The target was 50S ribosomal protein L7ae from Synergistales, or possibly one domain of it. Its site combined a largely nonpolar helix face, a neighboring strand bearing a tryptophan, and charged loops at the rim.

Target sequence: MPLNELASRDRITGCNSVLRMLRAGKVSKIFLSREADPLVLAEIIKEAQKNAIPIEWTEKSLQLGRACAISRKTAAAGLLKK

Starting nanobody (VHH): QVQLVESGGGLVQAGGSLRLSCAASGFIDSIEFYAWFRRAPGKEREFVAAIKRRTDSTYYADSVKGRFTISRDHAKNTVSLQMNSLRPEDTAVYYCAAFLIYRTSSGSYRFEVYWGQGTRVTVSA

This is the structural model for those sequences.
């Protein structure tokens, strides 16, 4: 199943949280929606490339929100390093 | 591959205006959006503005809203950044970037980012 890794207790949601933890070197994988604001996408992609962090994409923010078991859509999610 | 060439940088006094251009060539049909970033001395590169290739929807960092305008010339495949009401804190090397997001035949996404060489903008007090 796509996005099943987001069932982990070590997931984070939201563009601000993902970017903050990515800059802190604490993220192992990122999930992004194509619906996200390009400002957010550009910053997260730039940091992910710098640190060689894999990115998985979805078409819809609602799909990503559902995978994170939250009631709202989210443009970004991530898995924290163990 | 995508190639990006910036131009239009220079020295300008505070309150002045400058227009940057970025000419795009290569596999430009795969570009999701163009962006401008800037790097001030001693600082990390920061987002300035973006424009989506297909819709021309525009996006700006808070620090430049109302002063900078990003636009495209579809016939010439250029992206421009009109910078008005310039301040000394706008001094930086400005970079054009192209973000490509596309599906592979397997249904997975790929992404690539291409950068220009940068063009220097100096705003004197």
């Amino acid at each position: 199943m796509p996005l099943n890794e987001l069932a982990s207790r070590d997931r984070i949601t939201g563009c601000n949280s993902v970017l903050r933890m990515l800059r802190a070197g604490k993220v192992s994988k990122i999930f992004l929606s194509r619906e996200a604001d390009p400002l957010v996408l550009a910053e997260i992609i730039k940091e992910a490339q710098k640190n060689a962090i894999p990115i998985e994409w979805t078409e819809k923010s609602l799909q990503l929100g559902r995978a994170c078991a939250i009631s709202r859509k989210t443009a970004a999610a991530g898995l924290l390093k163990k | 591959q995508v190639q990006l060439v910036e131009s239009g940088g220079g020295l300008v006094q505070a309150g002045g205006s400058l227009r940057l251009s970025c000419a795009a060539s290569g596999f430009i049909d795969s570009i999701e959006f163009y962006a401008w970033f800037r790097r001030a001395p001693g600082k990390e590169r920061e987002f300035v503005a973006a424009i989506k290739r297909r819709t021309d929807s525009t996006y700006y960092a808070d620090s430049v809203k109302g002063r900078f305008t990003i636009s495209r010339d579809h016939a010439k495949n250029t992206v421009s950044l009109q910078m008005n009401s310039l301040r000394p804190e706008d001094t930086a090397v400005y970079y054009c970037a192209a973000f490509l997001i596309y599906r592979t035949s397997s249904g997975s996404y790929r992404f690539e980012v291409y950068w220009g060489q940068g063009t220097r903008v100096t705003v004197s007090a």

All structures and binding outcomes described here were computed, and none was measured. Residues are numbered sequentially along each chain, not by an antibody scheme.

In the starting model, the binder's F33, F37, F47, K52, Y59 and F99 covered the target from D37 to I45, while I101, Y109 and F111 in CDR3 gathered around target W57. Binder E32 and R103 formed salt bridges with target R34 and E59, respectively.

The first design carried E112P in CDR3, replacing a glutamate that had no steady contact with the target. It ranked lower than the start. The model could not place it confidently, and the old contacts offered no explanation.

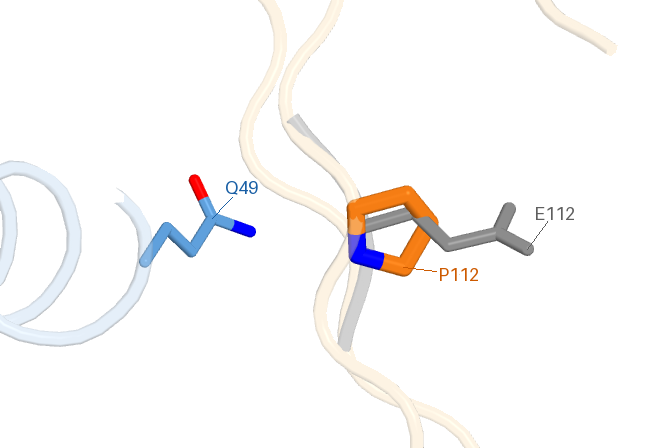
E112P near target Q49, with the old side chain in gray, the new one in orange and the target in blue. Each close-up shows one of several predicted models, with close polar atoms joined by dashes; some don't hold up in repeat predictions, and the text doesn't count them.

A50Y/Y109E changed a CDR2 alanine that grazed target P38 and a CDR3 tyrosine that lay against target R34 and W57 and hydrogen-bonded to E59. The pair was predicted to be harmful, and no reliable pose emerged. Glutamate may have been repelled by E59, or the new tyrosine may have crowded P38.

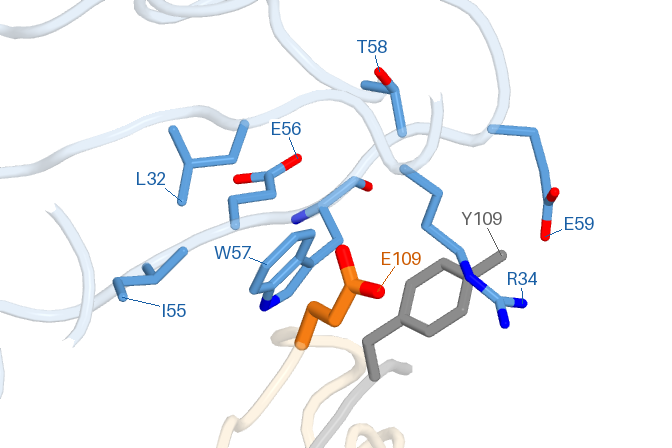
Y109E laid onto the earlier design's pose, near target R34, W57 and E59.

Y109R/F111Y replaced the same tyrosine along with the phenylalanine resting on target I45 and W57. This was a poorer predicted binder than the start, and its placement was uncertain. Both swaps added polarity around W57, which may have suited the indole ring less well.

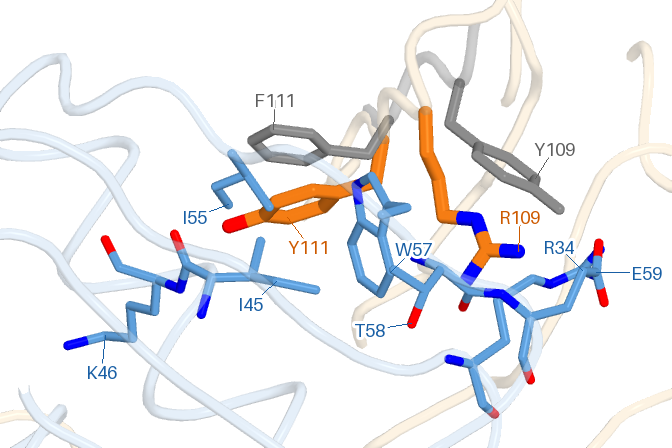
Y109R/F111Y laid onto the earlier pose, among target R34, I45, W57 and E59.

A50F/Y109H returned to the alanine beside target P38 and the tyrosine spanning target R34, W57 and E59. The predicted effect was negative, with no dependable model of the complex. Phenylalanine might have been too bulky, or histidine too short to reach E59.

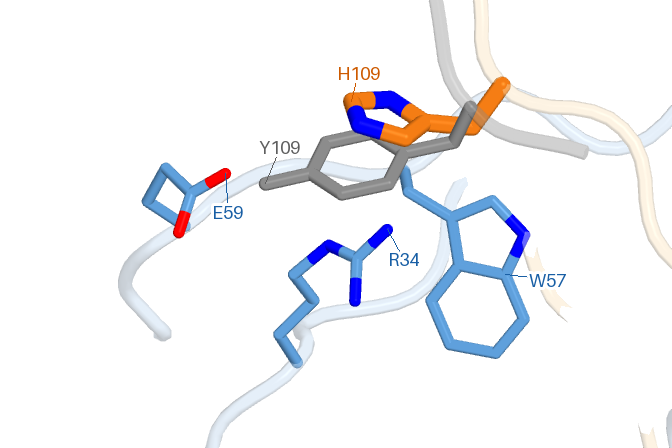
Y109H with target R34, W57 and E59.

F33W/F111Y altered two binder phenylalanines, one in CDR1 touching target P38 and L41, the other in CDR3 touching I45 and W57. It ranked lower, leaving the start as the best design so far. Its pose was unresolved, but a larger ring or an added hydroxyl could have fitted these nonpolar surfaces poorly.

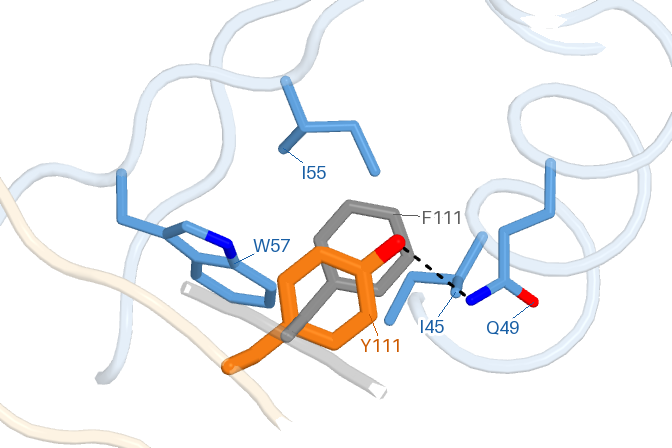
F111Y with target I45, Q49, I55 and W57.

K52R/Y59R put two arginines into CDR2, where the lysine had touched target P38 and the tyrosine had touched D37 and P38. The design ranked higher, and both swaps were carried forward. Binder R52 retained the P38 contact and hydrogen-bonded to the backbone of target R34 and A36. Binder R59 lay against target D37 and L39 and formed a salt bridge with D37. Elsewhere, binder I101 gained a backbone hydrogen bond to target R34. Arginine offers a positive charge and several hydrogen-bond donors, which probably suited this loop's carbonyls and acidic side chain, although this design could not divide the credit between the swaps.

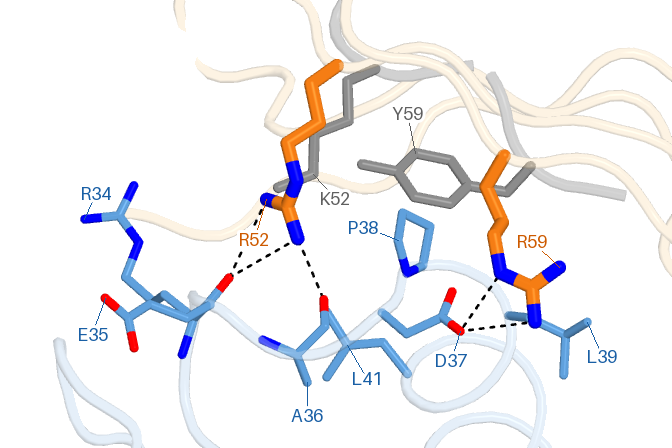
K52R/Y59R with target R34, A36, D37, P38 and L39.

R54Q removed a positive charge in CDR2 that sat close to the likewise positive target R34. The swap was predicted to be harmful relative to the best design so far. Q54 made no lasting contact with the target. Relieving repulsion would ordinarily be expected to help, so the contacts did not explain this result.

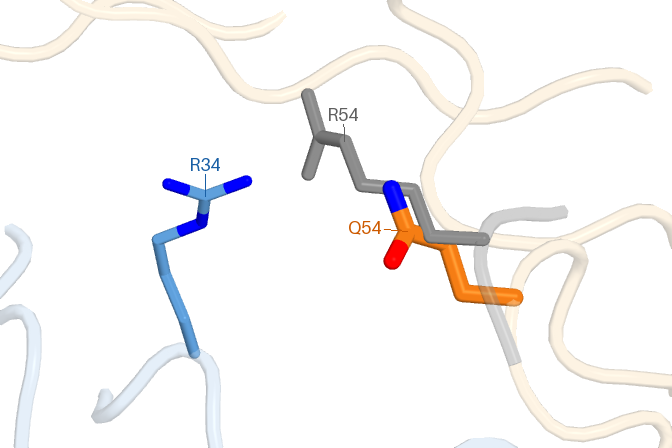
R54Q with target R34.

F33Y/Y109N added a hydroxyl to the ring on target P38 and L41 and shortened the side chain that met target R34, W57 and E59. It was a far poorer predicted binder and could not be positioned with confidence. Asparagine probably covered little of the surface that tyrosine had, and the hydroxyl at binder position 33 may have added a cost.

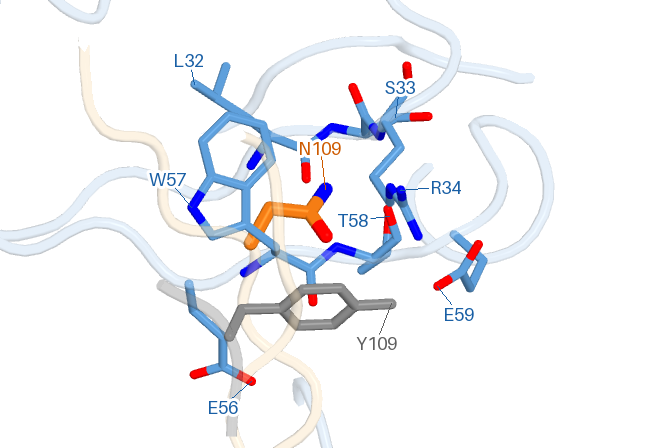
Y109N laid onto the earlier pose, near target R34, W57 and E59.

R52T/F111M exchanged the arginine bonded to the backbone of target R34 and A36, and the phenylalanine that by then touched target I45, Q49, I55 and W57. The predicted effect was strongly negative, and no trustworthy pose was found. Threonine was probably too short for those hydrogen bonds, while flexible methionine may have been a poor substitute for a flat ring.

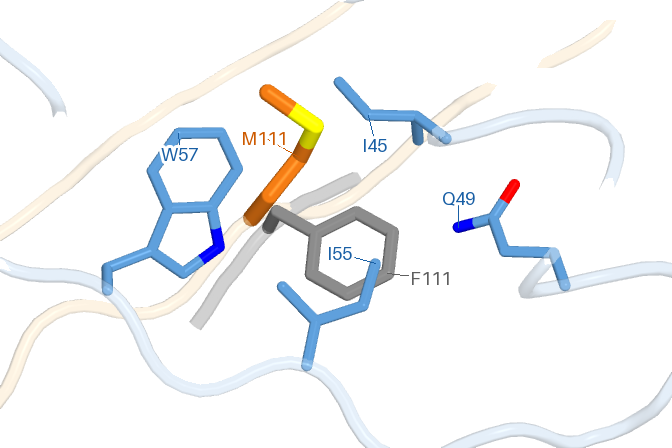
F111M with target I45, Q49, I55 and W57.

Y109R was then made alone, replacing the ring on target R34 and W57 and its hydrogen bond to E59. The design ranked far lower and lacked a reliable pose. Here the loss could be assigned to binder position 109. Arginine might in principle have paired with E59, but losing the aromatic ring and bringing a positive charge near R34 probably outweighed that.

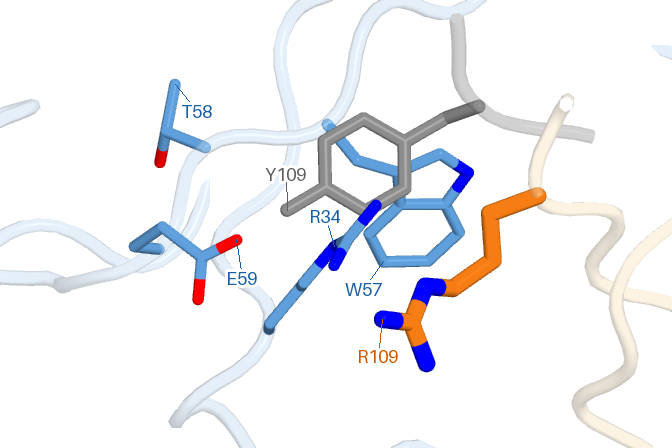
Y109R with target R34, W57, T58 and E59.

F99Y added a hydroxyl to the CDR3 ring lying on A42 and I45 of the target helix. It was predicted to be helpful and joined K52R/Y59R in the best design so far. Y99 touched the same two residues, while binder F111 lost its contact with target I55. Tyrosine preserved the ring's fit to the helix, but no new hydrogen bond to the target appeared, so the gain went unexplained.

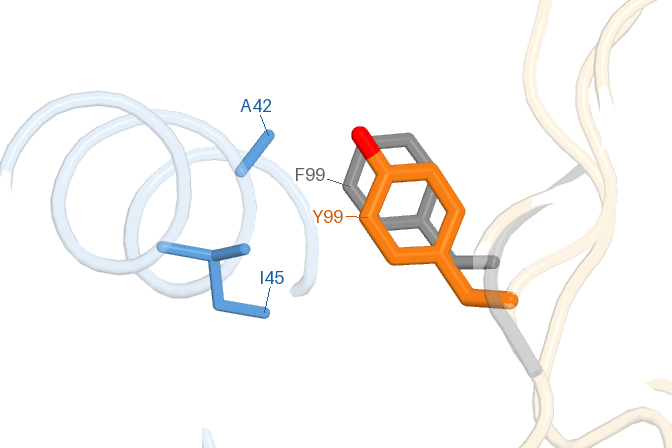
F99Y with target A42 and I45.

R59Y restored the original CDR2 tyrosine in place of the arginine that touched target L39 and formed a salt bridge with D37. This was a poorer predicted binder. Y59 rested on target D37 and P38 with no charge pairing. Because binder R52 stayed in place, the comparison showed that R59 made a contribution of its own, probably through the salt bridge.

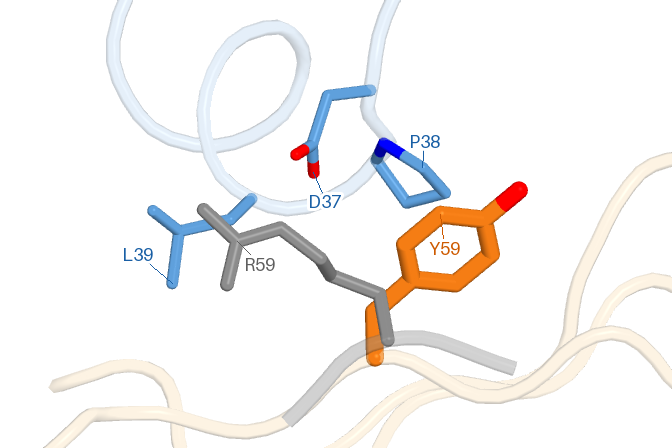
R59Y with target D37, P38 and L39.

R59M replaced that same arginine, beside target D37 and L39, with a long uncharged side chain. It ranked far lower, and its binding geometry was uncertain. Length alone seemed insufficient: methionine offered neither arginine's charge nor the broad ring that may have partly compensated in tyrosine.

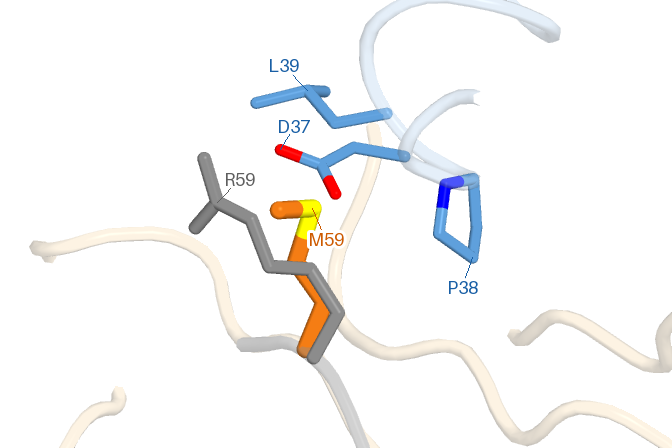
R59M with target D37, P38 and L39.

I101V/Y109H shortened two CDR3 residues that both leaned on target R34 and W57. The isoleucine also made a backbone hydrogen bond to R34, and the tyrosine touched and hydrogen-bonded to target E59. The predicted effect was negative. V101 retained only W57, while H109 touched W57 and hydrogen-bonded to its backbone. That new bond apparently did not repay the lost contacts with R34 and E59.

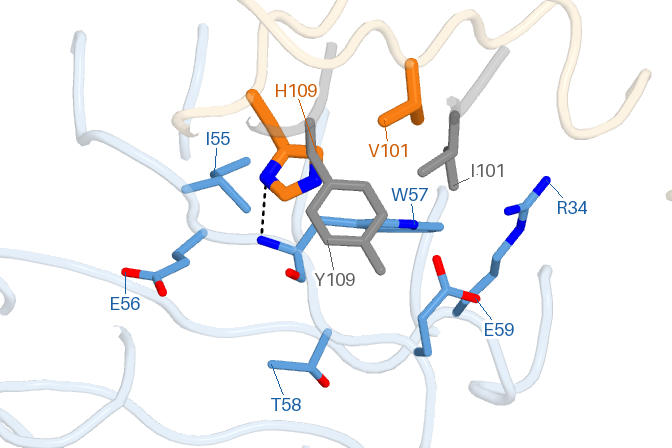
I101V/Y109H with target R34, W57 and E59.

Y99W enlarged the binder ring on target A42 and I45. It was predicted to be very harmful, even though W99 kept both contacts and also reached target L41. The contacts alone did not account for the drop. One possibility was that the helix face accommodated the single ring of phenylalanine or tyrosine, whereas the bulkier indole strained the surrounding fit.

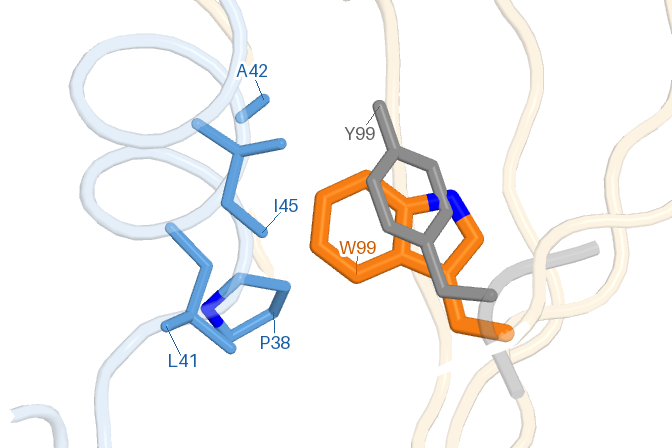
Y99W with target P38, L41, A42 and I45.

E32Y/R52H changed the CDR1 glutamate paired with target R34 and the CDR2 arginine bonded to the backbone of target R34 and A36. The design was a far poorer predicted binder, with no convincing placement. It probably loosened two holds on the same loop, since tyrosine lacked the negative charge and histidine lacked arginine's reach.

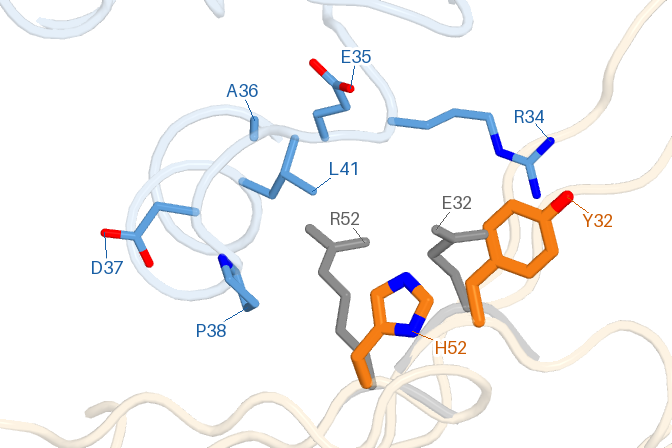
E32Y/R52H laid onto the earlier pose, near target R34, A36 and P38.

A50K/Y109A replaced the small residue now nestled against target P38 and the tyrosine on target R34, W57 and E59. It ranked far lower and gave no dependable pose. Alanine removed both ring and hydroxyl, and lysine may have forced a long charged chain into a tight space. Either could have caused the loss.

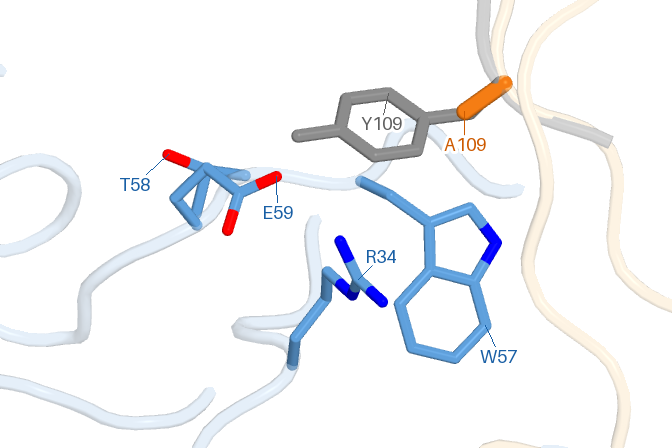
Y109A laid onto the earlier pose, near target R34, W57 and E59.

E112P was tried again, now on the K52R/Y59R/F99Y background, where the glutamate still had no steady target contact. This time the predicted effect was positive, and the swap was kept. P112 made no steady contact either, but binder F111 regained target I55, while binder F37 lost target A42 and binder Y109 lost target R34. Proline restricts the backbone and may have favored a CDR3 shape that suited this background but not the starting one. The contacts did not settle the reason.

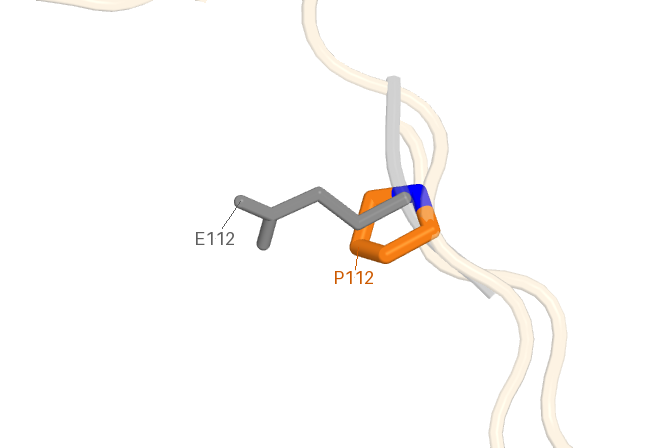
E112P, with no target residue close enough to be drawn.

I101P put a proline at the CDR3 position that touched target R34 and W57 and made a backbone hydrogen bond to R34. It was predicted to be very harmful compared with the best design so far, and the model could not place it reliably. Proline has no backbone NH and a different shape from isoleucine, so it may have disrupted the hydrogen bond, the packing or the path of the loop.

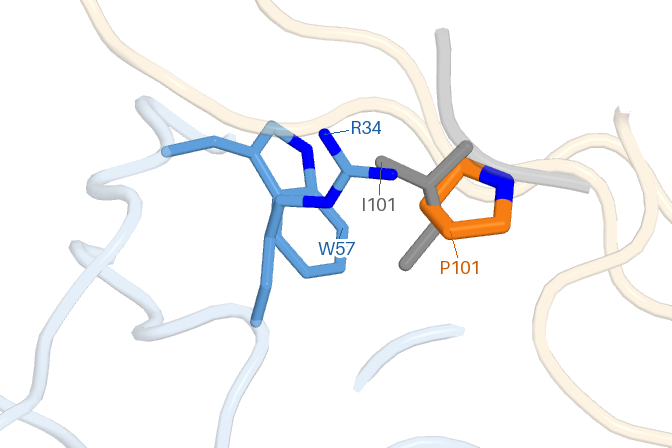
I101P laid onto the earlier pose, near target R34 and W57.

The best design overall was K52R/Y59R/F99Y/E112P. It was a far better predicted binder than the start, and its interface was modelled with moderate confidence.

Final sequence: QVQLVESGGGLVQAGGSLRLSCAASGFIDSIEFYAWFRRAPGKEREFVAAIRRRTDSTRYADSVKGRFTISRDHAKNTVSLQMNSLRPEDTAVYYCAAYLIYRTSSGSYRFPVYWGQGTRVTVSA

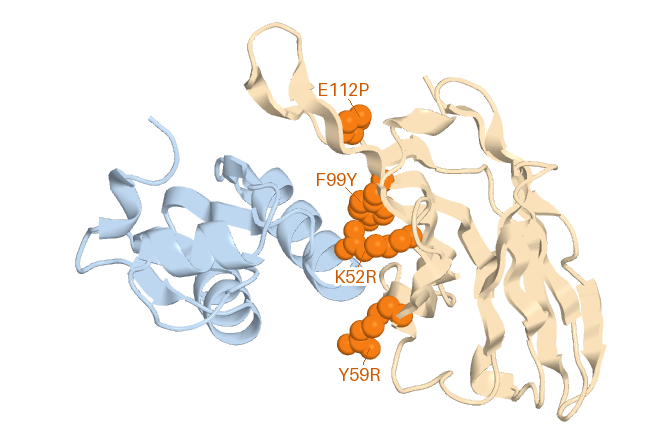
The final complex, with the target in pale blue, the binder in pale orange and the side chains of K52R/Y59R/F99Y/E112P as orange spheres.

Along the target loop from R34 to D37, the predictions favored charged, hydrogen-bonding partners: binder R59 for D37, R52 for the backbone, and E32 for R34. Of these, only R59 was tested alone. On the target helix they favored a small A50 and single aromatic rings at binder positions 33, 47 and 99, though F47 was never varied and positions 33 and 50 changed only in pairs. At position 99, tyrosine ranked above phenylalanine and far above tryptophan. Around target W57 they favored the hydrophobic and aromatic group of I101, Y109 and F111, with Y109 also hydrogen-bonding to target E59. Proline at binder position 112 was favored only once the other retained swaps were present.

The predictions argued against losing the charge at binder position 59, placing tryptophan at 99 or proline at 101, and exchanging R54 for glutamine despite its like-charged neighbor. Paired swaps that enlarged A50, shortened R52, or altered F33 or F111 also ranked lower, as did every design that replaced Y109.